The target was a bacterial glutathione S-transferase.

Target sequence: MKLYFAPGTCALAPHIALEWASANYDTQGVKLGDPVYLKVNPLGAVPALEDGNRLMTQADAILKYIAEKYPEAELAAQGTIDSNYELDKWLAFLTGDLHPAFYPYFSPGRYTVDESEEAYAKVRQAGSLLIAKFLTHLDHHMKGKNHIALGKRTIADPYAFAMLRWAQPLDQYPELKRFFDSMMEDTGVIAALKMQGIK

Starting minibinder sequence: MPDSVEAIIDVEEAQRLAKLAVEDPEAFKNDPLVQELYEFLKEQGKITEDELLERFKHLEENGLYGAVAFILENN

A model of the two together, with the target as the first chain:
């Protein structure tokens, strides 16, 4: 398998999951918009996971693929309706609410036709308010918990971790800070960060 | 030669520069790390010196220093 990534992106999440699965994989760093990479993934986005002749995209879908391919790592739900719902709900929150809240902050030009820095600043501010709303919700959820879902390590944990790096510092979110600091001590997380050349 | 903004600065450095951008814009512009960031981003046609200053002021206003690479590299 080969993971395509750009440093600091959500591609860190499947990278951690591959480490936790003890998978045999390679990594390839890419620059977004590189013509060579557009031949691999026409959308130009990361993460992308190559497995044989298959290219897989979308971070949440890639995470589910890794969890199913390596069931011995126990990164998925237990196959009951309630456990499946809990993990699926938190993955949906991460991919549908928290992660998209960063886009107005990262790329305000997507959300306005006005190219002035004044317009961009207003779009960024709206993004920061959404991020704060969803981080407050996640922080409350983490009270008395060590994992995002199911009281154990799951594929939700590395996806949340990747976004919490963007949200630093976490001083206003004590339960998320505790979760993040615990993840930073994980050997799979340390290995993924080192391979990507980020802290 | 660095491949990204995240290879040039970390969260602690982003916080220091964001505070400096607000407190002393002239010291910000003369900071060696700011000059390295500017040359990297200018070579890619992504930012002007005044835009760099304003983006760090936005980081300080919003407190999302972990997003520094994205805020500097994107519109």
């Amino acid at each position: 398998m080969k993971l395509y990534f750009a440093p600091g992106t959500c591609a860190l999440a499947p990278h951690i999951a591959l480490e936790w699965a003890s998978a045999n994989y390679d990594t390839q760093g890419v620059k977004l918009g590189d013509p060579v990479y557009l031949k691999v993934n026409p959308l130009g986005a990361v993460p992308a996971l190559e497995d044989g002749n298959r290219l897989m995209t979308q971070a949440d879908a890639i995470l589910k693929y890794i969890a199913e391919k390596y069931p011995e790592a126990e990164l998925a739900a237990q196959g009951t309706i309630d456990s499946n719902y809990e993990l699926d709900k938190w993955l949906a929150f991460l991919t549908g609410d928290l992660h998209p809240a960063f886009y107005p902050y990262f790329s305000p030009g997507r959300y306005t036709v006005d190219e002035s820095e004044e317009a961009y600043a207003k779009v960024r501010q709206a993004g920061s308010l959404l991020i704060a709303k969803f981080l407050t919700h996640l922080d409350h959820h983490m009270k008395g918990k060590n994992h995002i879902a199911l009281g154990k390590r799951t594929i939700a944990d590395p996806y949340a971790f990747a976004m919490l790096r963007w949200a630093q510092p976490l001083d206003q979110y004590p339960e998320l800070k505790r979760f993040f600091d615990s993840m930073m001590e994980d050997t799979g997380v340390i290995a993924a960060l080192k391979m990507q050349g980020i802290k | 030669m660095p491949d990204s903004v995240e290879a040039i600065i970390d969260v602690e450095e982003a916080q220091r520069l964001a505070k400096l951008a607000v407190e002393d814009p002239e010291a910000f512009k003369n900071d060696p790390l700011v000059q390295e960031l500017y040359e990297f981003l200018k070579e890619q046609g992504k930012i002007t010196e005044d835009e760099l200053l304003e983006r760090f002021k936005h980081l300080e206003e919003n407190g999302l220093y972990g997003a520094v690479a994205f805020i500097l590299e994107n519109n």

Every structure and binding effect described here was computed, not measured.

## Candidate 1: L64I+Y65F+I71L

The prediction for L64I+Y65F+I71L placed it below the starting design, our first template. Originally, binder L64 lay against target Y105, S128, I131 and A167, binder Y65 against target Q168 and P169, and binder I71 against target Y105 and R124. The candidate could not be placed reliably, so its contacts could not explain the decline.

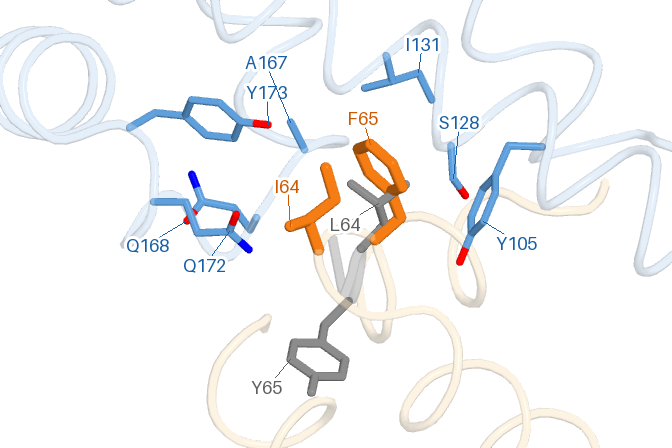
L64I+Y65F, with old side chains in gray, new ones in orange, and target residues including Y105, I131 and Q168 in blue. Only one of the repeated predictions is pictured each time, with dashes for its possible hydrogen bonds; the discussion ignores those that don't recur across predictions.

## Candidate 2: N62A

Introduced into this binder, N62A was a predicted improvement and gave us a new template. In helix 4, the asparagine had touched target Y105 and hydrogen-bonded to target S128. Alanine kept only Y105, while the backbone of binder H58 gained a hydrogen bond to that tyrosine. Apparently, the bond to S128 was dispensable.

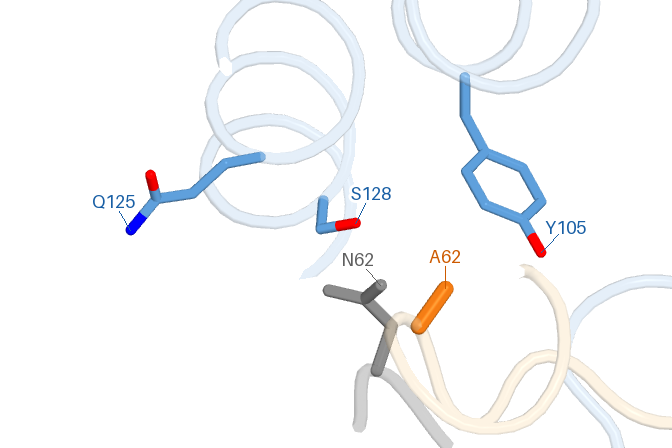
N62A beside target Y105, Q125 and S128.

## Candidate 3: E6N+E61L+E73R

The E6N+E61L+E73R variant was expected to bind far less tightly than the template. Binder E6 had formed a salt bridge with target R165, whereas the other two glutamates only grazed the target. Losing that bridge may have mattered, but with three substitutions and no dependable structure, we could not tell.

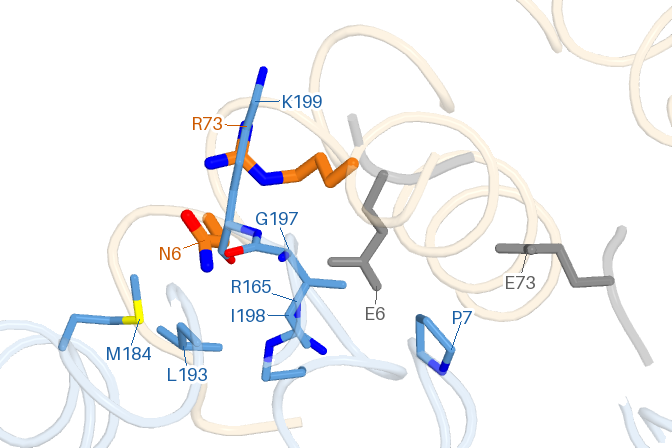
E6N+E73R laid onto the template's pose, near target P7, R165 and I198.

## Candidate 4: L64M

When the binder took on L64M, its modelled engagement was enhanced, and this became the template. The loop leucine had contacted target Y105, I131 and A167; methionine traded Y105 for target F106. The binder shifted, bringing its I9 against target P7 and I198. Perhaps a flexible, unbranched chain fitted this hydrophobic patch more easily.

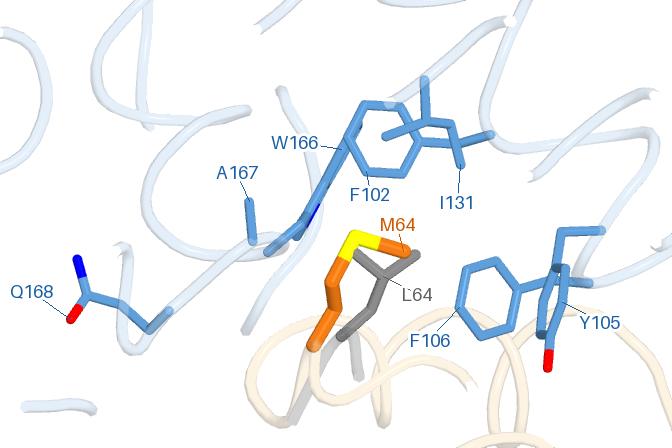
L64M among target Y105, F106, I131 and A167.

## Candidate 5: F40E+A62Y+E73L

Carrying F40E+A62Y+E73L, the binder was greatly impaired in predicted binding. The new tyrosine reached beyond target Y105 to Q125 and S128, but binder positions 40 and 73 lost their respective contacts with target K31 and L32. The whole binder also moved, and no single substitution could be blamed.

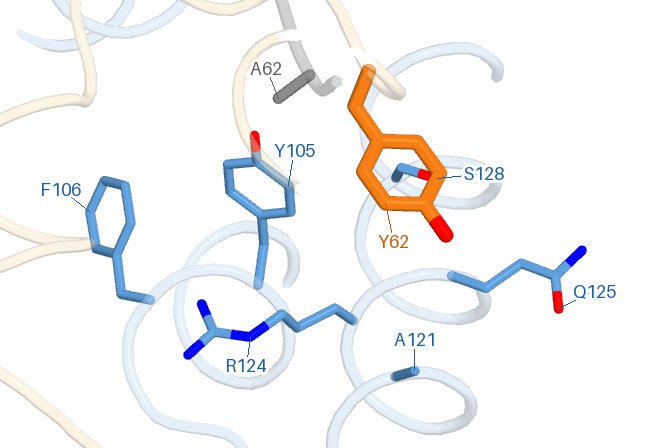
A62Y beside target Y105, Q125 and S128.

## Candidate 6: I9R

The calculation put I9R below the template. Like isoleucine, arginine in this loop touched target P7 and I198 and made a backbone hydrogen bond to target R165. It even added a bond to P7's backbone, so the contacts did not explain the loss. Placing a positive charge near R165 was one possible cost.

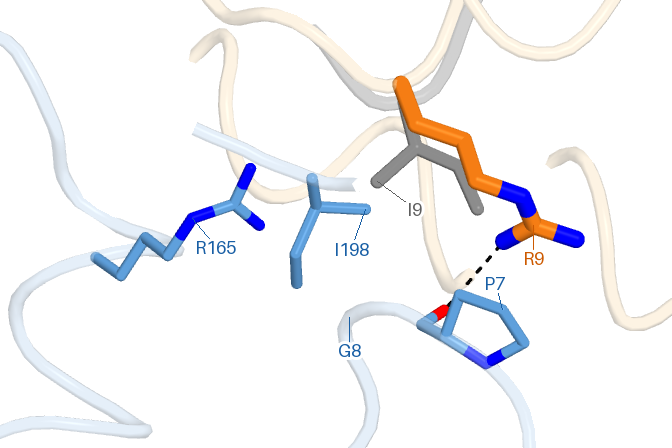
I9R near target P7, R165 and I198.

## Candidate 7: E73S

In this binder, E73S was a computed setback. The helix 5 glutamate had rested on target L32, which the shorter serine hardly reached. Elsewhere, binder I9 lost its contacts while binder E6 regained its salt bridge to target R165, so the cost may not have been purely local.

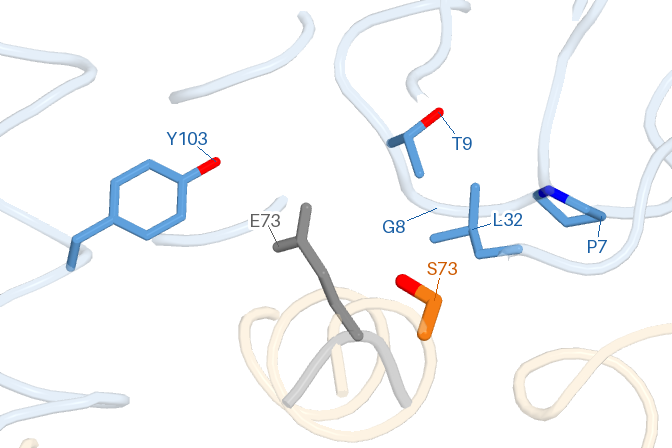
E73S near target P7, L32 and Y103.

## Candidate 8: H58I+A62L+F70H

The H58I+A62L+F70H variant was predicted to bind more tightly, and it became the template. Binder I58 still lay against target Y105 and R124, while the backbone hydrogen bond to Y105 passed from position 58 to binder L62.

In helix 5, binder F70 had sat among target F102, Y103, F106 and W166. Histidine kept the last two and hydrogen-bonded to the backbone of target G8, something phenylalanine's ring cannot do. The pose shifted too, engaging binder E6 with target R165 in place of binder I9. Credit belonged to the three substitutions together.

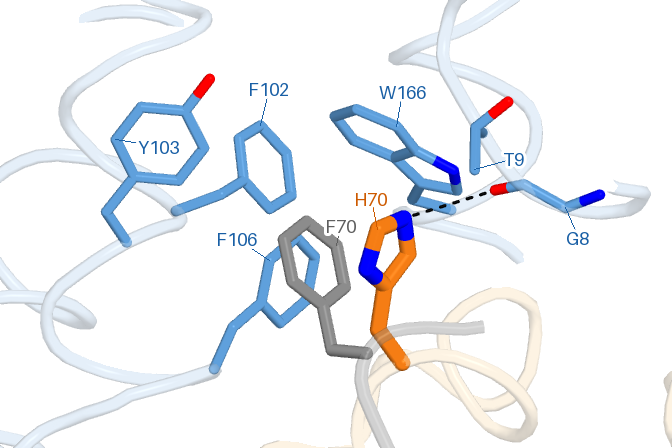
F70H among target G8, F102, F106 and W166.

## Candidate 9: I8D+D10Q+V11Y

With I8D+D10Q+V11Y, modelled engagement was severely impaired. Binder I8 had made a backbone hydrogen bond to target K199; aspartate made no lasting contact. Binder position 10 still touched K199, and the tyrosine at 11 added target P169 to Q168. However, binder E6 and E13 also lost bonds to K199, suggesting that this whole stretch had loosened.

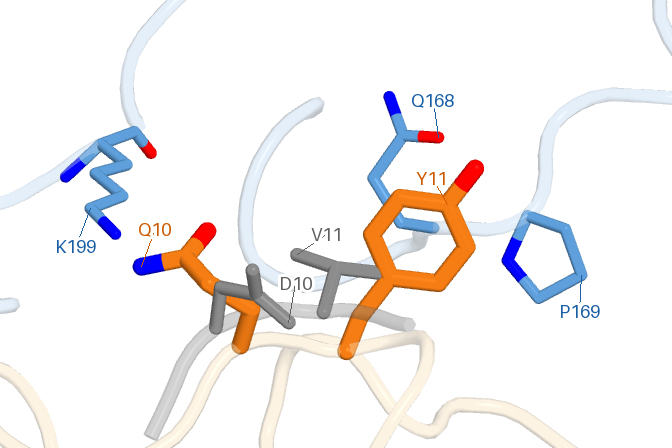
D10Q+V11Y beside target Q168, P169 and K199.

## Candidate 10: A7L

Carrying A7L, the binder was weaker than the template in predicted binding. Alanine had only brushed target G197 and K199, whereas leucine settled against target P7 and G197. Yet binder E6 and I8 lost their backbone hydrogen bonds to K199. The extra bulk may have displaced the loop.

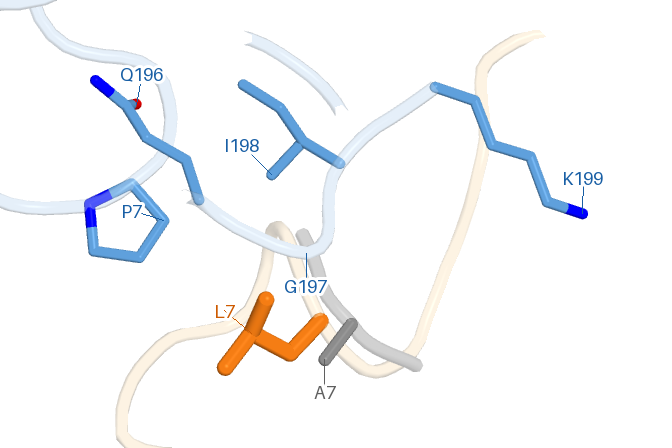
A7L near target P7, G197 and K199.

## Candidate 11: E61K

The prediction placed E61K about level with the template, which stayed. The helix 4 glutamate had a hydrogen bond to target Y105 and a salt bridge to target R124. Lysine lost both, so they seemed to contribute little, although a new backbone bond from binder I58 to Y105 may have compensated.

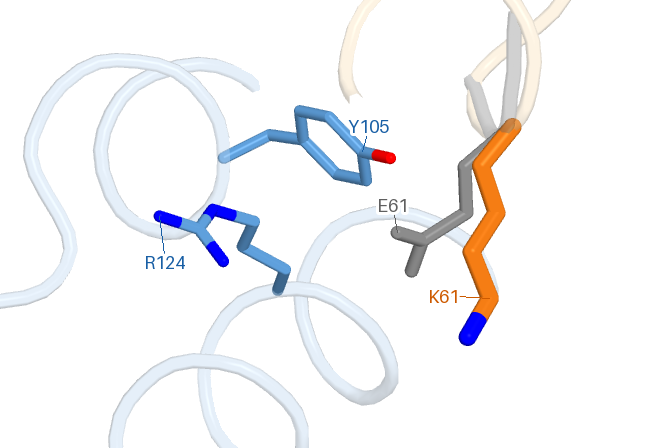
E61K beside target Y105 and R124.

## Candidate 12: S4R+E6D+D10R

Introduced together, S4R+E6D+D10R were a large predicted setback. The arginines preserved contacts with target P7 and K199. Aspartate kept the bridge to target R165 but, being shorter, no longer lay against target P7, G8 and I198. Lost packing or added positive charge could have been responsible; this candidate did not separate them.

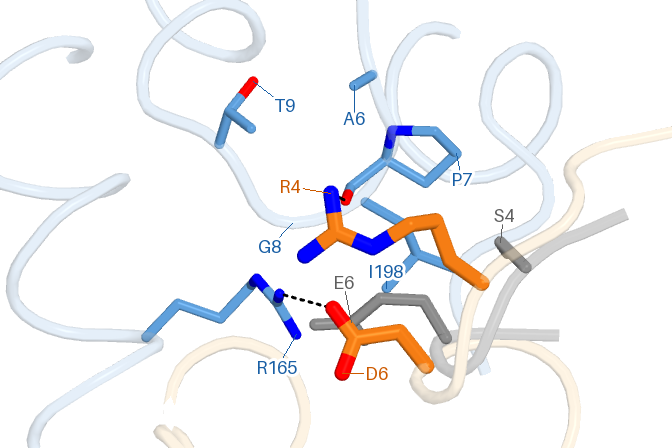
S4R+E6D near target P7, G8, R165 and I198.

## Candidate 13: N75Q

The N75Q variant was expected to bind about as well as the template and was not carried forward. The binder's terminal asparagine had skimmed target F106, S107 and P108, and glutamine remained just as peripheral. Exchanging similar amides at the edge plausibly changed little.

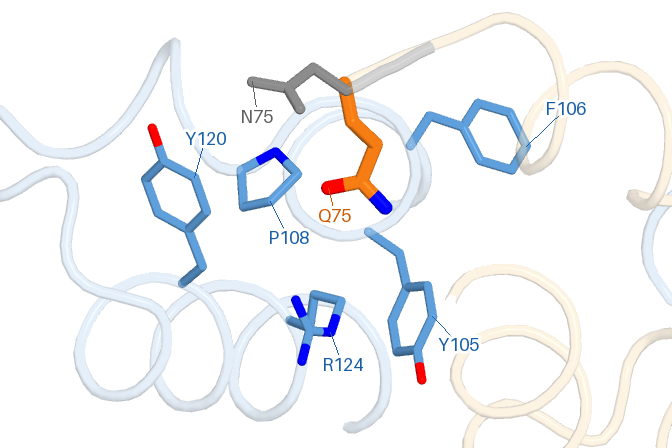
N75Q near target F106 and P108.

## Candidate 14: L62F

When the binder took on L62F, computed engagement was roughly preserved, and the template stood. Phenylalanine stayed against target Y105 and also reached target R124, Q125 and S128. However, its backbone bond to Y105 disappeared, as did binder I58's contact with that ring. Gains and losses may have cancelled.

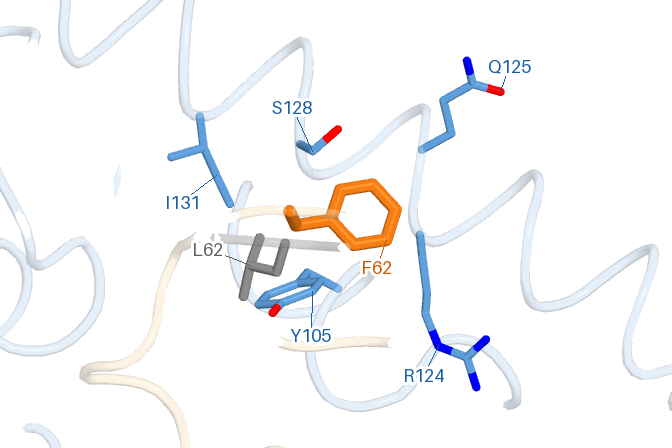
L62F among target Y105, R124, Q125 and S128.

## Candidate 15: I58V

Carrying I58V, the binder fell far behind the template in predicted binding. Isoleucine in helix 4 had spanned target Y105 and R124; valine, one carbon smaller, reached only R124. Binder E6 and I8 lost contacts as well. Reaching the tyrosine from here may have helped seat the binder, although L62F had tolerated losing that contact while adding others.

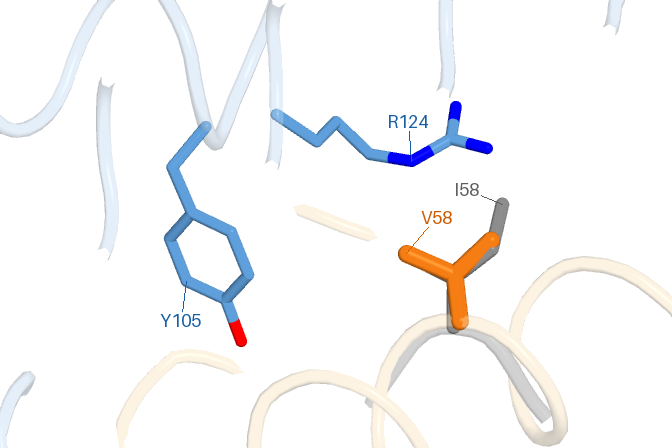
I58V beside target Y105 and R124.

## Candidate 16: S4V

The calculation ranked S4V far below the template. Both serine and valine touched target P7 from the binder's opening loop. Elsewhere, binder Q44 lost its hydrogen bond to target K31, but that had also happened in neutral candidates. The contacts left this large drop unexplained.

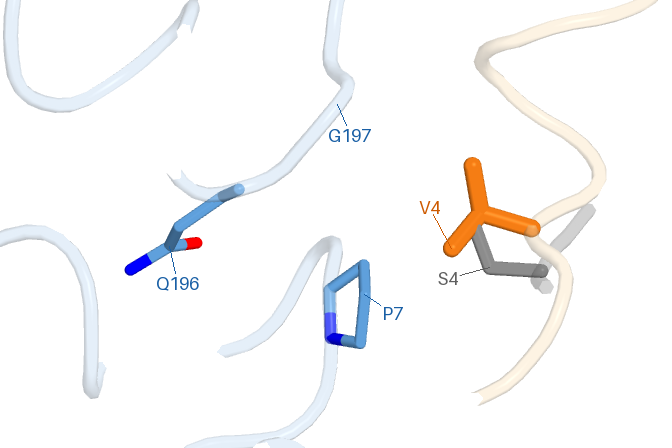
S4V near target P7, Q196 and G197.

## Candidate 17: A7S

Introduced into the template, A7S was about neutral for predicted binding and was not kept. Like alanine, serine scarcely met target G197 and K199. Unlike leucine, it left the neighboring backbone bonds intact, suggesting that this loop position suited small residues.

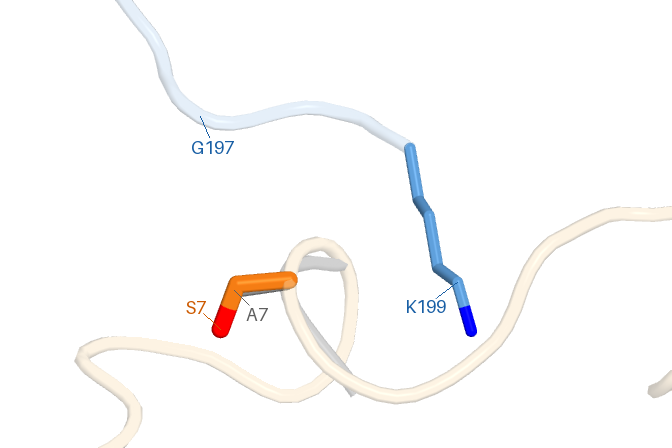
A7S beside target G197 and K199.

## What the predictions favored

The best design was candidate 8, which carried H58I+N62L+L64M+F70H relative to the start and ranked far above it in predicted binding.

Final sequence: MPDSVEAIIDVEEAQRLAKLAVEDPEAFKNDPLVQELYEFLKEQGKITEDELLERFKILEELGMYGAVAHILENN

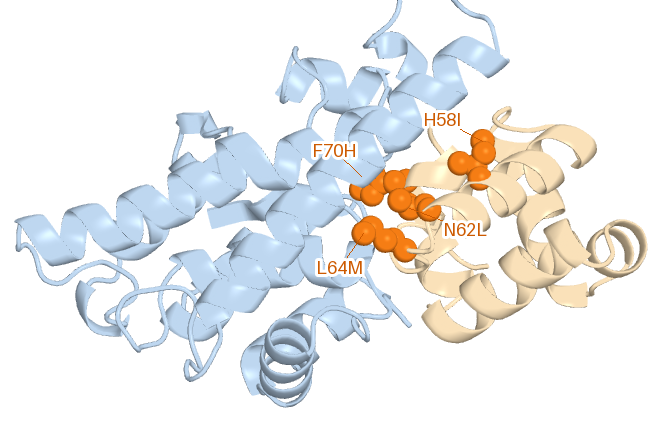
The final complex, with the target pale blue, the binder pale orange, and side chains that differ from the start as orange spheres.

So what did this target want? Around its Y105 and R124, the predictions favored isoleucine at binder position 58 and a hydrophobic residue at 62, either leucine or phenylalanine. They preferred methionine at binder position 64, against target I131 and A167, with the backbone of binder residues 65 to 67 bonding to target W166 and Q168. Histidine at binder position 70 offered a ring for target F106 and W166 and a hydrogen bond to target G8, though it was never tested alone.

In the binder's opening loop, they favored serine at 4, a small residue at 7 and, on evidence from combined substitutions, glutamate at 6 facing target R165. The changes to avoid were shortening binder I58, placing valine at 4, arginine at 9 or serine at 73, and disturbing the backbone bonds to target K199. Binder positions 61 and 75 were more forgiving, and extra contacts alone did not guarantee better predicted binding.